The target is a B box-type domain-containing protein from Sulfolobaceae.

Target sequence: MRRPIFGLRNSLKCEICEEREARNTCSICGRSVCDLHFKEGICSICEMSMCELCKKNLSIGYCESCGSLICEECVAYSNGSRRICKKCAGLPPS

Starting minibinder: PPFARMGERMINEFENDYEAFKENIPDYAYEVFDMFKEAKVSSEDRLEVLELFVMIMMALAKGDRETVRKALERLREVLERIDN

Predicted complex (target, then binder):
């Protein structure tokens, strides 16, 4: 469901820096951000949390073997808060 | 003071439960930027906070706990300034 936007969307400031015009909308979190904090459809906050293996989903944590940020789909093994990614387990990426 | 409490939460978790801290750090970043919606925060402080979270997450991926600790202390200082 889309929320209506009150006022002029393109006149709002970047939600990350509040310095530049917000010209983009993050496809993951919906934040309105400027060109400096937007890359390939996602804002800088989401980008720093993206899965390093697939680059498609937000990470849920770090692989305890290699330290890479990984999403739920790229986990090969998990025992609670600890996890090993598919790459370290010798499995193909999702 | 809400930002100071957030900074203390992150540092306490880092010191007392490093594995939980690693799990929670992306959520802390989202929470801080959501808290910025309720406060007047300078562009300089917003950018410094973003860069500190990036530095922390990169250092965590390398297992560099000293860099994480230093960046967290700086983050706490910035967050405390925002409360004032």
């Amino acid at each position: 469901m889309r929320r209506p936007i009150f006022g002029l969307r393109n006149s709002l400031k970047c939600e990350i820096c509040e310095e530049r015009e917000a010209r983009n909308t993050c496809s993951i979190c919906g934040r309105s951000v400027c060109d400096l904090h937007f890359k390939e459809g996602i804002c800088s906050i989401c980008e720093m949390s993206m899965c390093e293996l697939c680059k498609k989903n937000l990470s849920i944590g770090y692989c305890e073997s290699c330290g890479s940020l990984i999403c739920e789909e790229c986990v090969a093994y998990s025992n609670g808060s600890r996890r090993i990614c598919k790459k370290c387990a010798g499995l193909p990426p999702s | 003071p809400p930002f100071a409490r957030m900074g203390e939460r992150m540092i306490n978790e880092f010191e007392n439960d490093y594995e939980a801290f690693k799990e929670n750090i992306p959520d802390y970043a989202y929470e801080v930027f959501d808290m910025f919606k309720e406060a007047k925060v300078s562009s300089e402080d917003r950018l410094e906070v973003l860069e500190l979270f990036v530095m922390i997450m990169m250092a965590l991926a390398k297992g560099d706990r000293e860099t994480v600790r230093k960046a967290l202390e700086r983050l706490r200082e910035v967050l405390e300034r925002i409360d004032n």

All structures and binding effects described here are computed estimates that await experimental confirmation.

## Design 1: A29L and L50V

The binder is modified through A29L and L50V, and its predicted affinity falls sharply. In the starting binder, Ala29 on helix 2 grazes target Met48, while Leu50 on helix 3 rests against target Ser44. The variant cannot be placed reliably on the target. Crowding at position 29 or lost packing at 50 could be responsible, but the two are not separated. The starting design remains the running best.

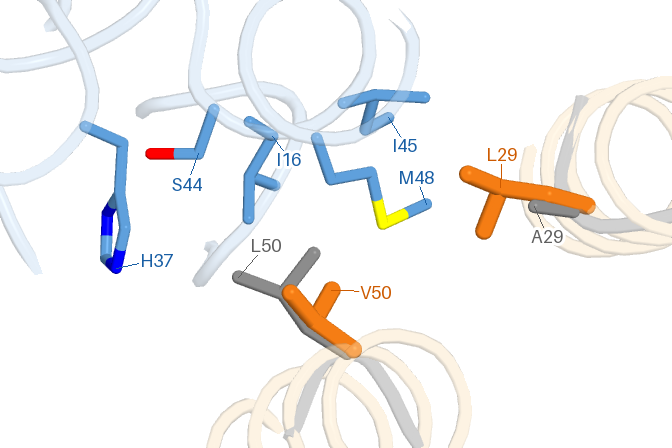
A29L and L50V laid onto the earlier pose near target Ser44, Ile45 and Met48, with old side chains gray, new ones orange and target residues blue. These views use one predicted model apiece and draw its polar contacts as dashes; the description keeps to bonds found in a majority of the models.

## Design 2: A61K

Given A61K, the model expects greatly improved binding. Binder Ala61, on helix 3, contacts only target Tyr62. Lysine keeps that contact, reaches target Gly67 and forms a salt bridge with target Glu52. Both parts of the side chain probably help, the hydrocarbon stem by packing and the positive tip by pairing with the acid. A61K is carried forward.

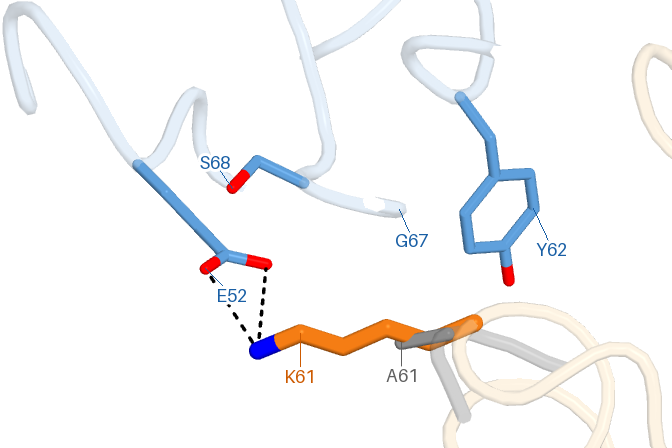
A61K with target Glu52, Tyr62, Gly67 and Ser68.

## Design 3: Y30F and F53I

Entry for Y30F and F53I; relative to the running best, predicted binding deteriorates. On binder helix 2, Phe30 keeps tyrosine's contacts with target Ile45 and Cys46 and adds Leu58, but a backbone hydrogen bond to target Arg31 disappears. On helix 3, Ile53 meets target Met48 as Phe53 did. Nearby, binder Leu50 gains target Met48 and binder Met57 loses target Leu69, suggesting shifted packing. The pair is not kept.

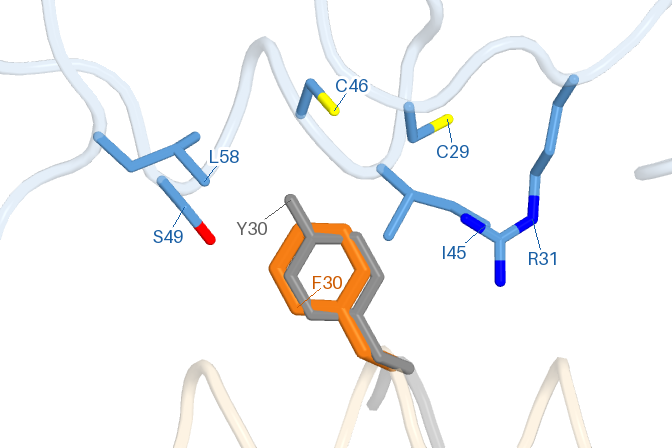
Y30F with target Arg31, Ile45, Cys46 and Leu58.

## Design 4: K37H

Judged against the running best, the K37H variant's modelled hold on the target is far looser. Lys37, on binder helix 2, forms a salt bridge with target Glu15. Histidine, shorter and mostly neutral, offers only a hydrogen bond, so the lost charge pairing is a likely cause. Binder Tyr30 also loses its backbone bond to target Arg31, although binder Leu50 gains contact with target Ser44. Lys37 stays.

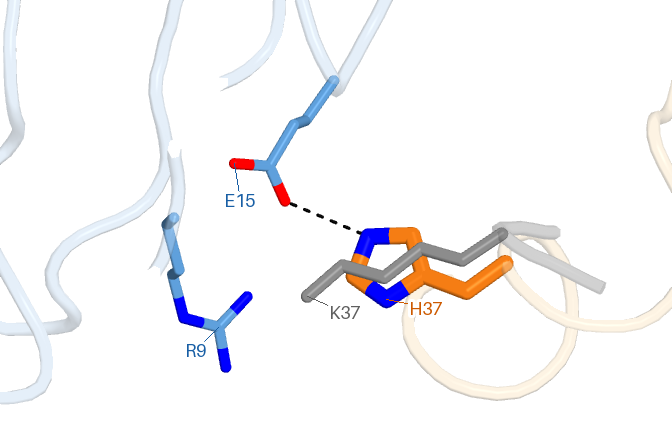
K37H with target Arg9 and Glu15.

## Design 5: R46Y

One would expect the R46Y variant to bind much more weakly than the running best. Arg46, on binder helix 3, hydrogen-bonds to the backbone of target Glu15 and lies along Ile16, Cys17 and Glu18 in the same loop. With tyrosine, no dependable complex emerges. A rigid, neutral ring probably suits this acidic loop less well than a flexible, positive side chain. The substitution is dropped.

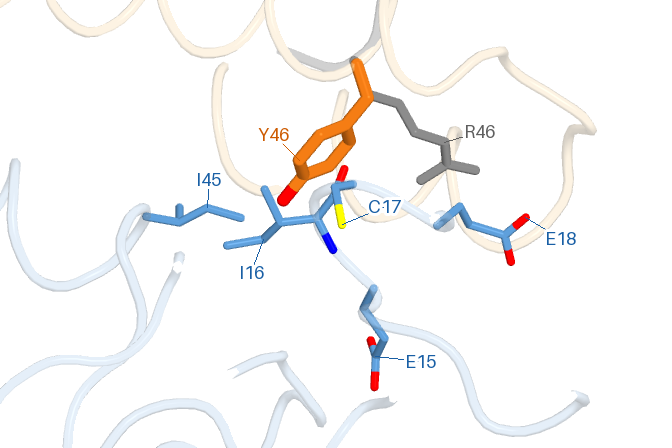
R46Y laid onto the earlier pose, beside target Glu15, Ile16, Cys17 and Glu18.

## Design 6: R46K

Predicted affinity annotation (R46K): a steep decline from the running best. Lysine preserves the charge of binder Arg46, yet the binder's placement becomes uncertain, leaving no new contacts to compare. Charge alone therefore seems insufficient. The target loop may need arginine's longer reach and its flat guanidinium group, which can pack and donate hydrogen bonds at once. Arg46 stays.

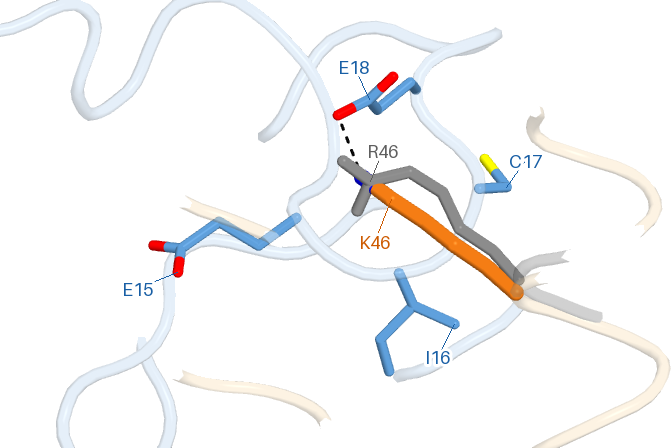
R46K with target Glu15, Ile16, Cys17 and Glu18.

## Design 7: S43W

The binder is altered through S43W, and its computed affinity drops steeply. Ser43, on binder helix 3, hydrogen-bonds to target Glu19 and to the backbone of target Cys17. The tryptophan variant yields no trustworthy binding arrangement. Its bulky ring probably cannot fit where a small hydroxyl approaches the loop so closely. Ser43 is retained.

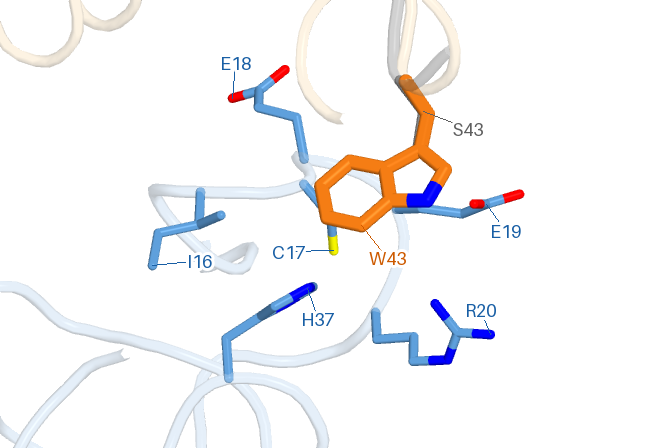
S43W laid onto the earlier pose, near target Cys17, Glu18, Glu19 and His37.

## Design 8: E23N and Y30F

Given E23N and Y30F, both on binder helix 2, the model expects improved binding. Glu23 forms a salt bridge with target Arg83, whereas Asn23 hydrogen-bonds to Arg83 and to the backbone of target Ser81, against which it also sits. Phe30 again adds target Leu58 and gives up the backbone bond to target Arg31. Binder Lys37 now lies near Arg31, a possible repulsion.

Since Y30F also appears in design 3, the contrast suggests that F53I hurts, E23N helps, or both. Neither E23N nor Y30F is tested alone, and they are carried forward together.

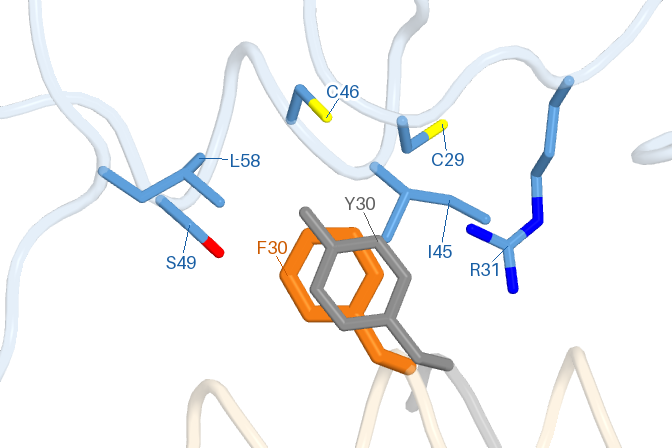
Y30F beside target Arg31, Ile45, Cys46 and Leu58.

## Design 9: P26I

Entry for P26I; relative to the running best, predicted binding improves. Pro26, on binder helix 2, only skims target Ser49 and Ser59. Isoleucine settles against both, plausibly filling space that proline leaves open. Elsewhere, binder Glu19 gains a salt bridge with target Arg82, while binder Met57 loses contact with target Leu69. P26I joins the running best.

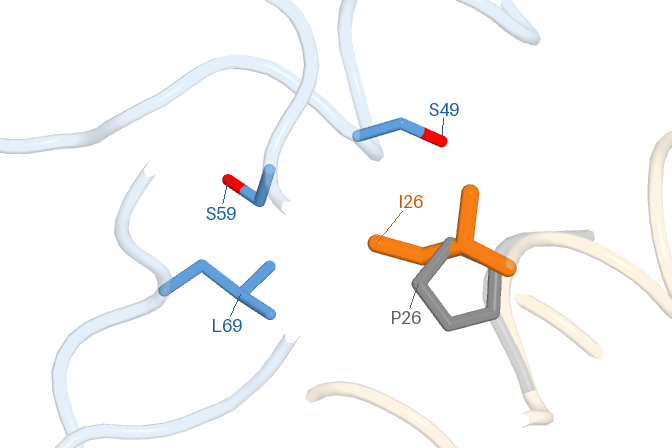
P26I with target Ser49, Ser59 and Leu69.

## Design 10: L60V

Judged against the running best, the L60V variant's predicted hold is about as firm. On binder helix 3, valine touches target Tyr62 as leucine does, although neighboring Lys61 loses its contact with that ring. A smaller hydrophobic side chain seems tolerated here without offering an advantage. Leu60 stays.

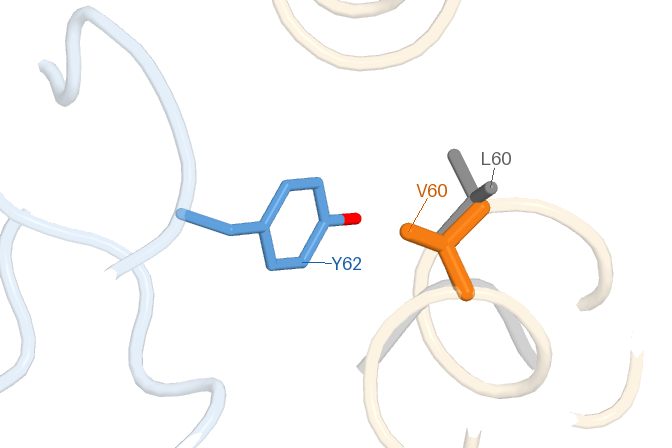
L60V with target Tyr62.

## Design 11: R46H

One would expect the R46H variant, compared with the running best, to bind far more weakly. Binder Arg46 spans target Glu15 to Glu18 and here also forms a salt bridge with Glu18. Histidine engages only target Ile16, through packing and a backbone hydrogen bond, and is probably too short to cover the loop. Binder Phe33 also loses target Ile16, and binder Glu19 loses its bridge to target Arg82. Arg46 is kept.

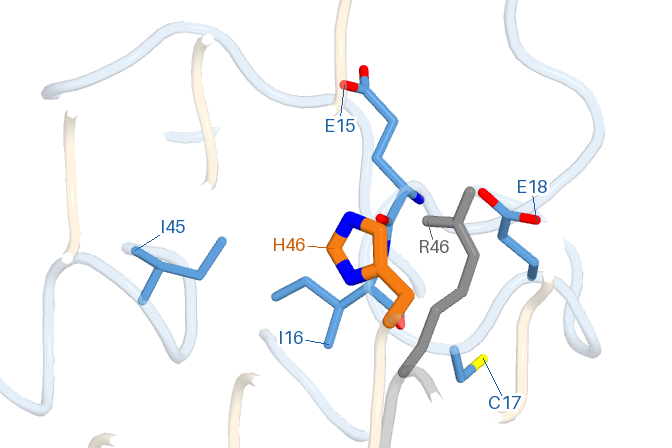
R46H with target Glu15, Ile16, Cys17 and Glu18.

## Design 12: I26Y

Predicted affinity annotation (I26Y): a large decline from the running best. Binder Ile26 contacts target Ser49 and Ser59, but tyrosine keeps only Ser49. Binder Met57 regains target Leu69, while binder Ser43 loses its hydrogen bond to target Glu19. The long ring may fit poorly and shift the binder enough to disturb distant contacts. Ile26 stays.

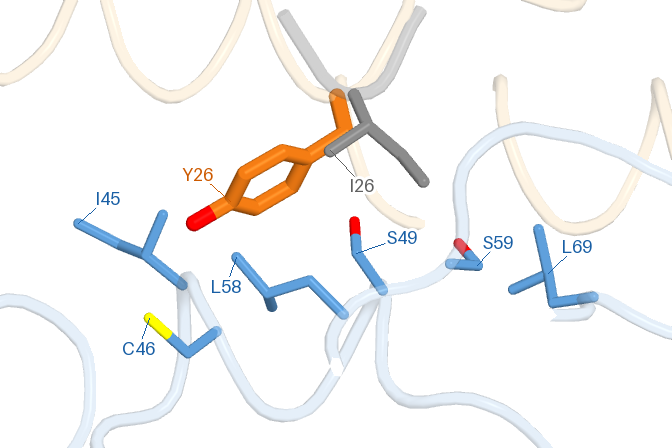
I26Y with target Ser49, Leu58, Ser59 and Leu69.

## Design 13: I26V and F30V

The binder is modified through I26V and F30V, and its predicted affinity falls a long way. Val26 keeps target Ser49 but loses Ser59. Val30 only brushes target Arg31 and Ile45, where phenylalanine covers Ile45, Cys46 and Leu58. The links from binder Glu19 to target Arg82 and from binder Ser43 to target Glu19 also vanish. Shrinking two side chains a turn apart likely leaves helix 2 underpacked. Neither substitution is kept.

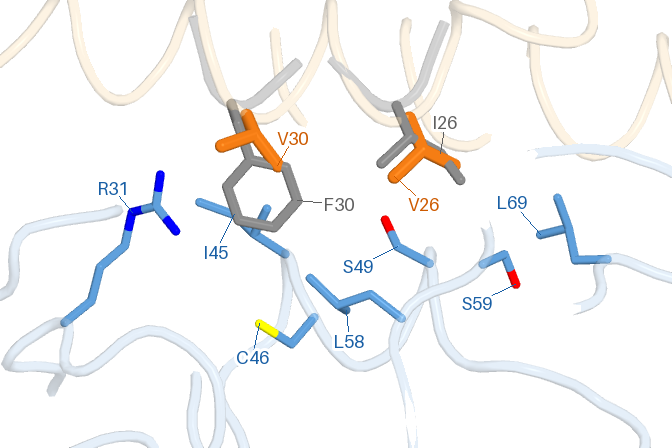
I26V and F30V with target Ile45, Cys46, Ser49, Leu58 and Ser59.

## Design 14: F30V

Given F30V alone, the model expects greatly diminished binding. Valine again gives up the ring's packing against target Ile45, Cys46 and Leu58, apparently lacking the reach. Binder Lys37 no longer sits close to target Arg31, but any relief fails to compensate. F30V is thus enough to cause a large loss, leaving the effect of I26V unresolved. Phe30 stays.

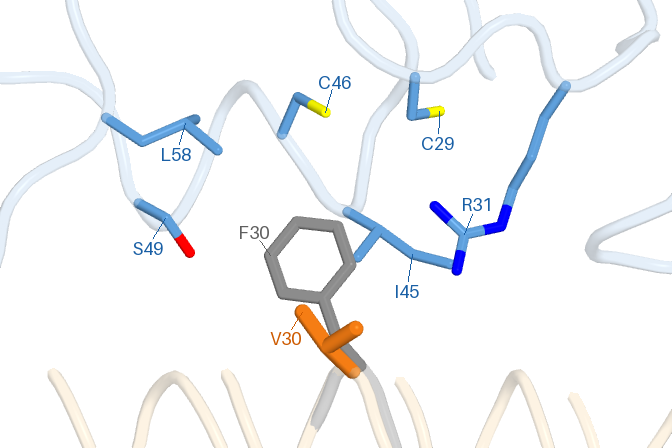
F30V with target Arg31, Ile45, Cys46 and Leu58.

## Design 15: F30H and V54K

Entry for F30H and V54K; relative to the running best, computed binding is essentially unchanged. Binder His30 keeps target Ile45 and Cys46, loses Leu58 and adds hydrogen bonds to target Arg31. On helix 3, Lys54 contacts target Met48 as valine does, presumably through its hydrocarbon stem. Binder Lys37 trades its proximity to Arg31 for a salt bridge with target Glu15. Polar gains may balance the lost packing. The running best stands.

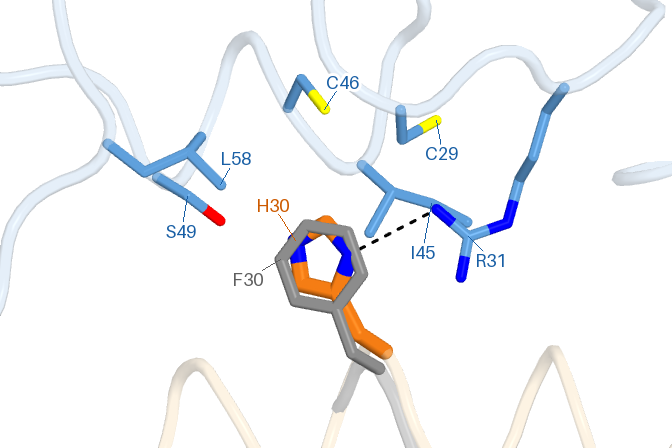
F30H with target Arg31, Ile45, Cys46 and Leu58.

## Design 16: F33A

Judged against the running best, the F33A variant's modelled grip is looser. Phe33, on binder helix 2, lies against target Ile16 and Ile45, whereas alanine makes only glancing contact with target Arg31 and Ile45. Binder Phe53 also loses target Met48, and binder Ser43 swaps a hydrogen bond to target Glu19 for one to the Glu18 backbone. Removing the ring probably opens a hydrophobic gap. Phe33 is retained.

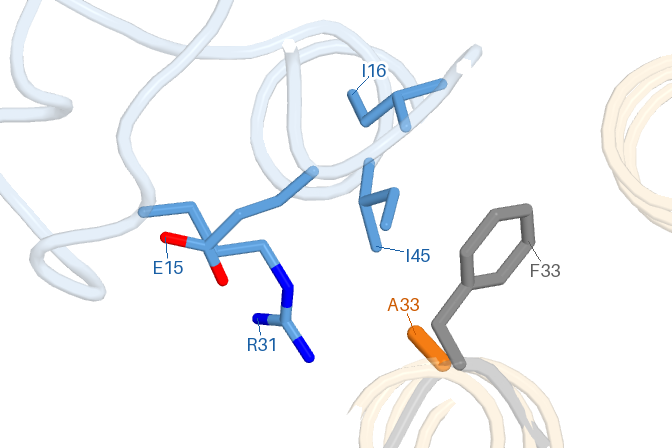
F33A with target Glu15, Ile16, Arg31 and Ile45.

## Design 17: N84Q

One would expect the N84Q variant to bind about as tightly as the running best. Position 84 lies in the loop at the binder's C-terminus, and neither amide side chain makes lasting contact with the target, which fits the lack of effect. Asn84 stays.

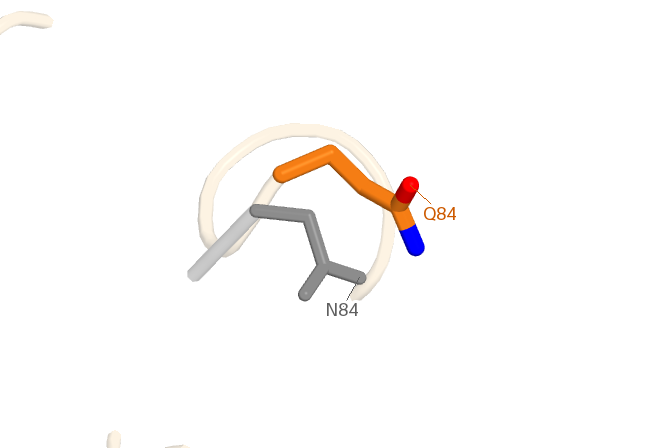
N84Q, with no target residue near enough to draw.

## Design 18: R46I and L50R

Predicted affinity annotation (R46I, L50R): a severe decline from the running best. Isoleucine removes the group that binder Arg46 uses to bond with target Glu15 and Glu18. Arginine adds bulk and charge where binder Leu50 lightly touches target residues including Ile16, Ile45 and Met48. The variant has no reliable placement. Given the other position 46 results, R46I may suffice to explain this, so the effect of L50R is unknown. Both are dropped.

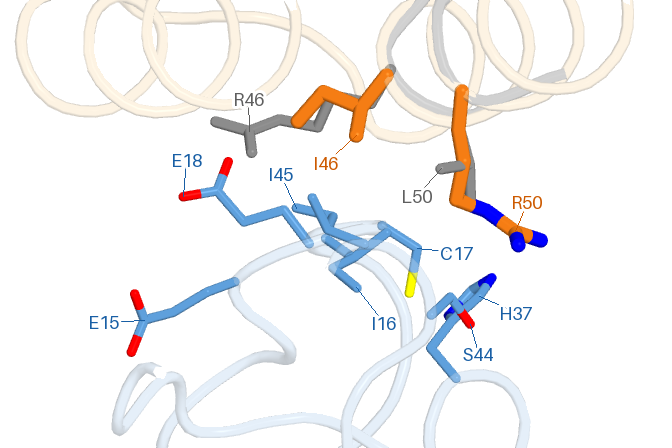
R46I and L50R laid onto the earlier pose, near target Glu15, Ile16, Glu18, Ser44 and Ile45.

## Overall best and target preferences

Design 9 is the overall best. It carries E23N, P26I, Y30F and A61K, and is predicted to bind far better than the start, with a confidently modelled interface.

Final sequence: PPFARMGERMINEFENDYEAFKNNIIDYAFEVFDMFKEAKVSSEDRLEVLELFVMIMMALKKGDRETVRKALERLREVLERIDN

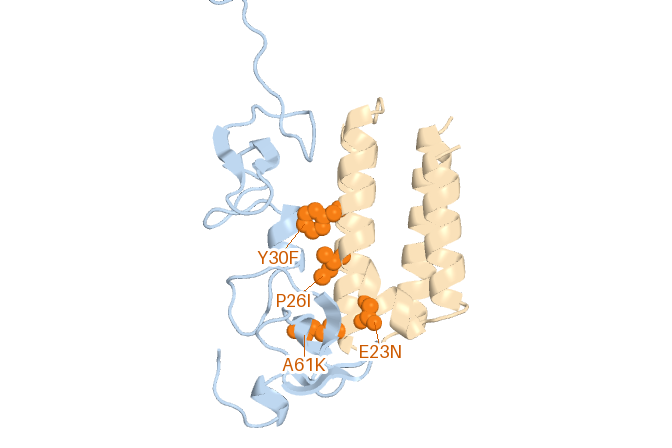
The final complex, with the target pale blue, the binder pale orange and side chains that differ from the start as orange spheres.

At the target's acidic loop from Glu15 to Glu19, the predictions favor arginine at binder position 46 and a small hydrogen-bonding serine at 43. They also prefer lysine to histidine at 37, although its salt bridge with target Glu15 is absent from the final model.

In the center, they favor well-fitted packing from binder helix 2: isoleucine at 26 against target Ser49 and Ser59, a ring at 30 over target Ile45 and Cys46, and phenylalanine at 33 against target Ile16 and Ile45. From helix 3, Phe53, Val54 and Met57 cover target Met48, though none is tested alone. Around this core, they favor lysine at 61 to reach target Glu52 and, in combination with Phe30, asparagine at 23 to bond with target Ser81 and Arg83.

The predictions argue against replacing binder Arg46, even with lysine, against large rings at 26 or 43, and against small side chains at 30 or 33. Substitutions at 29, 50 and 53 call for caution, but their losses appear only in pairs. The conservative changes tried at 60 and 84 make little predicted difference.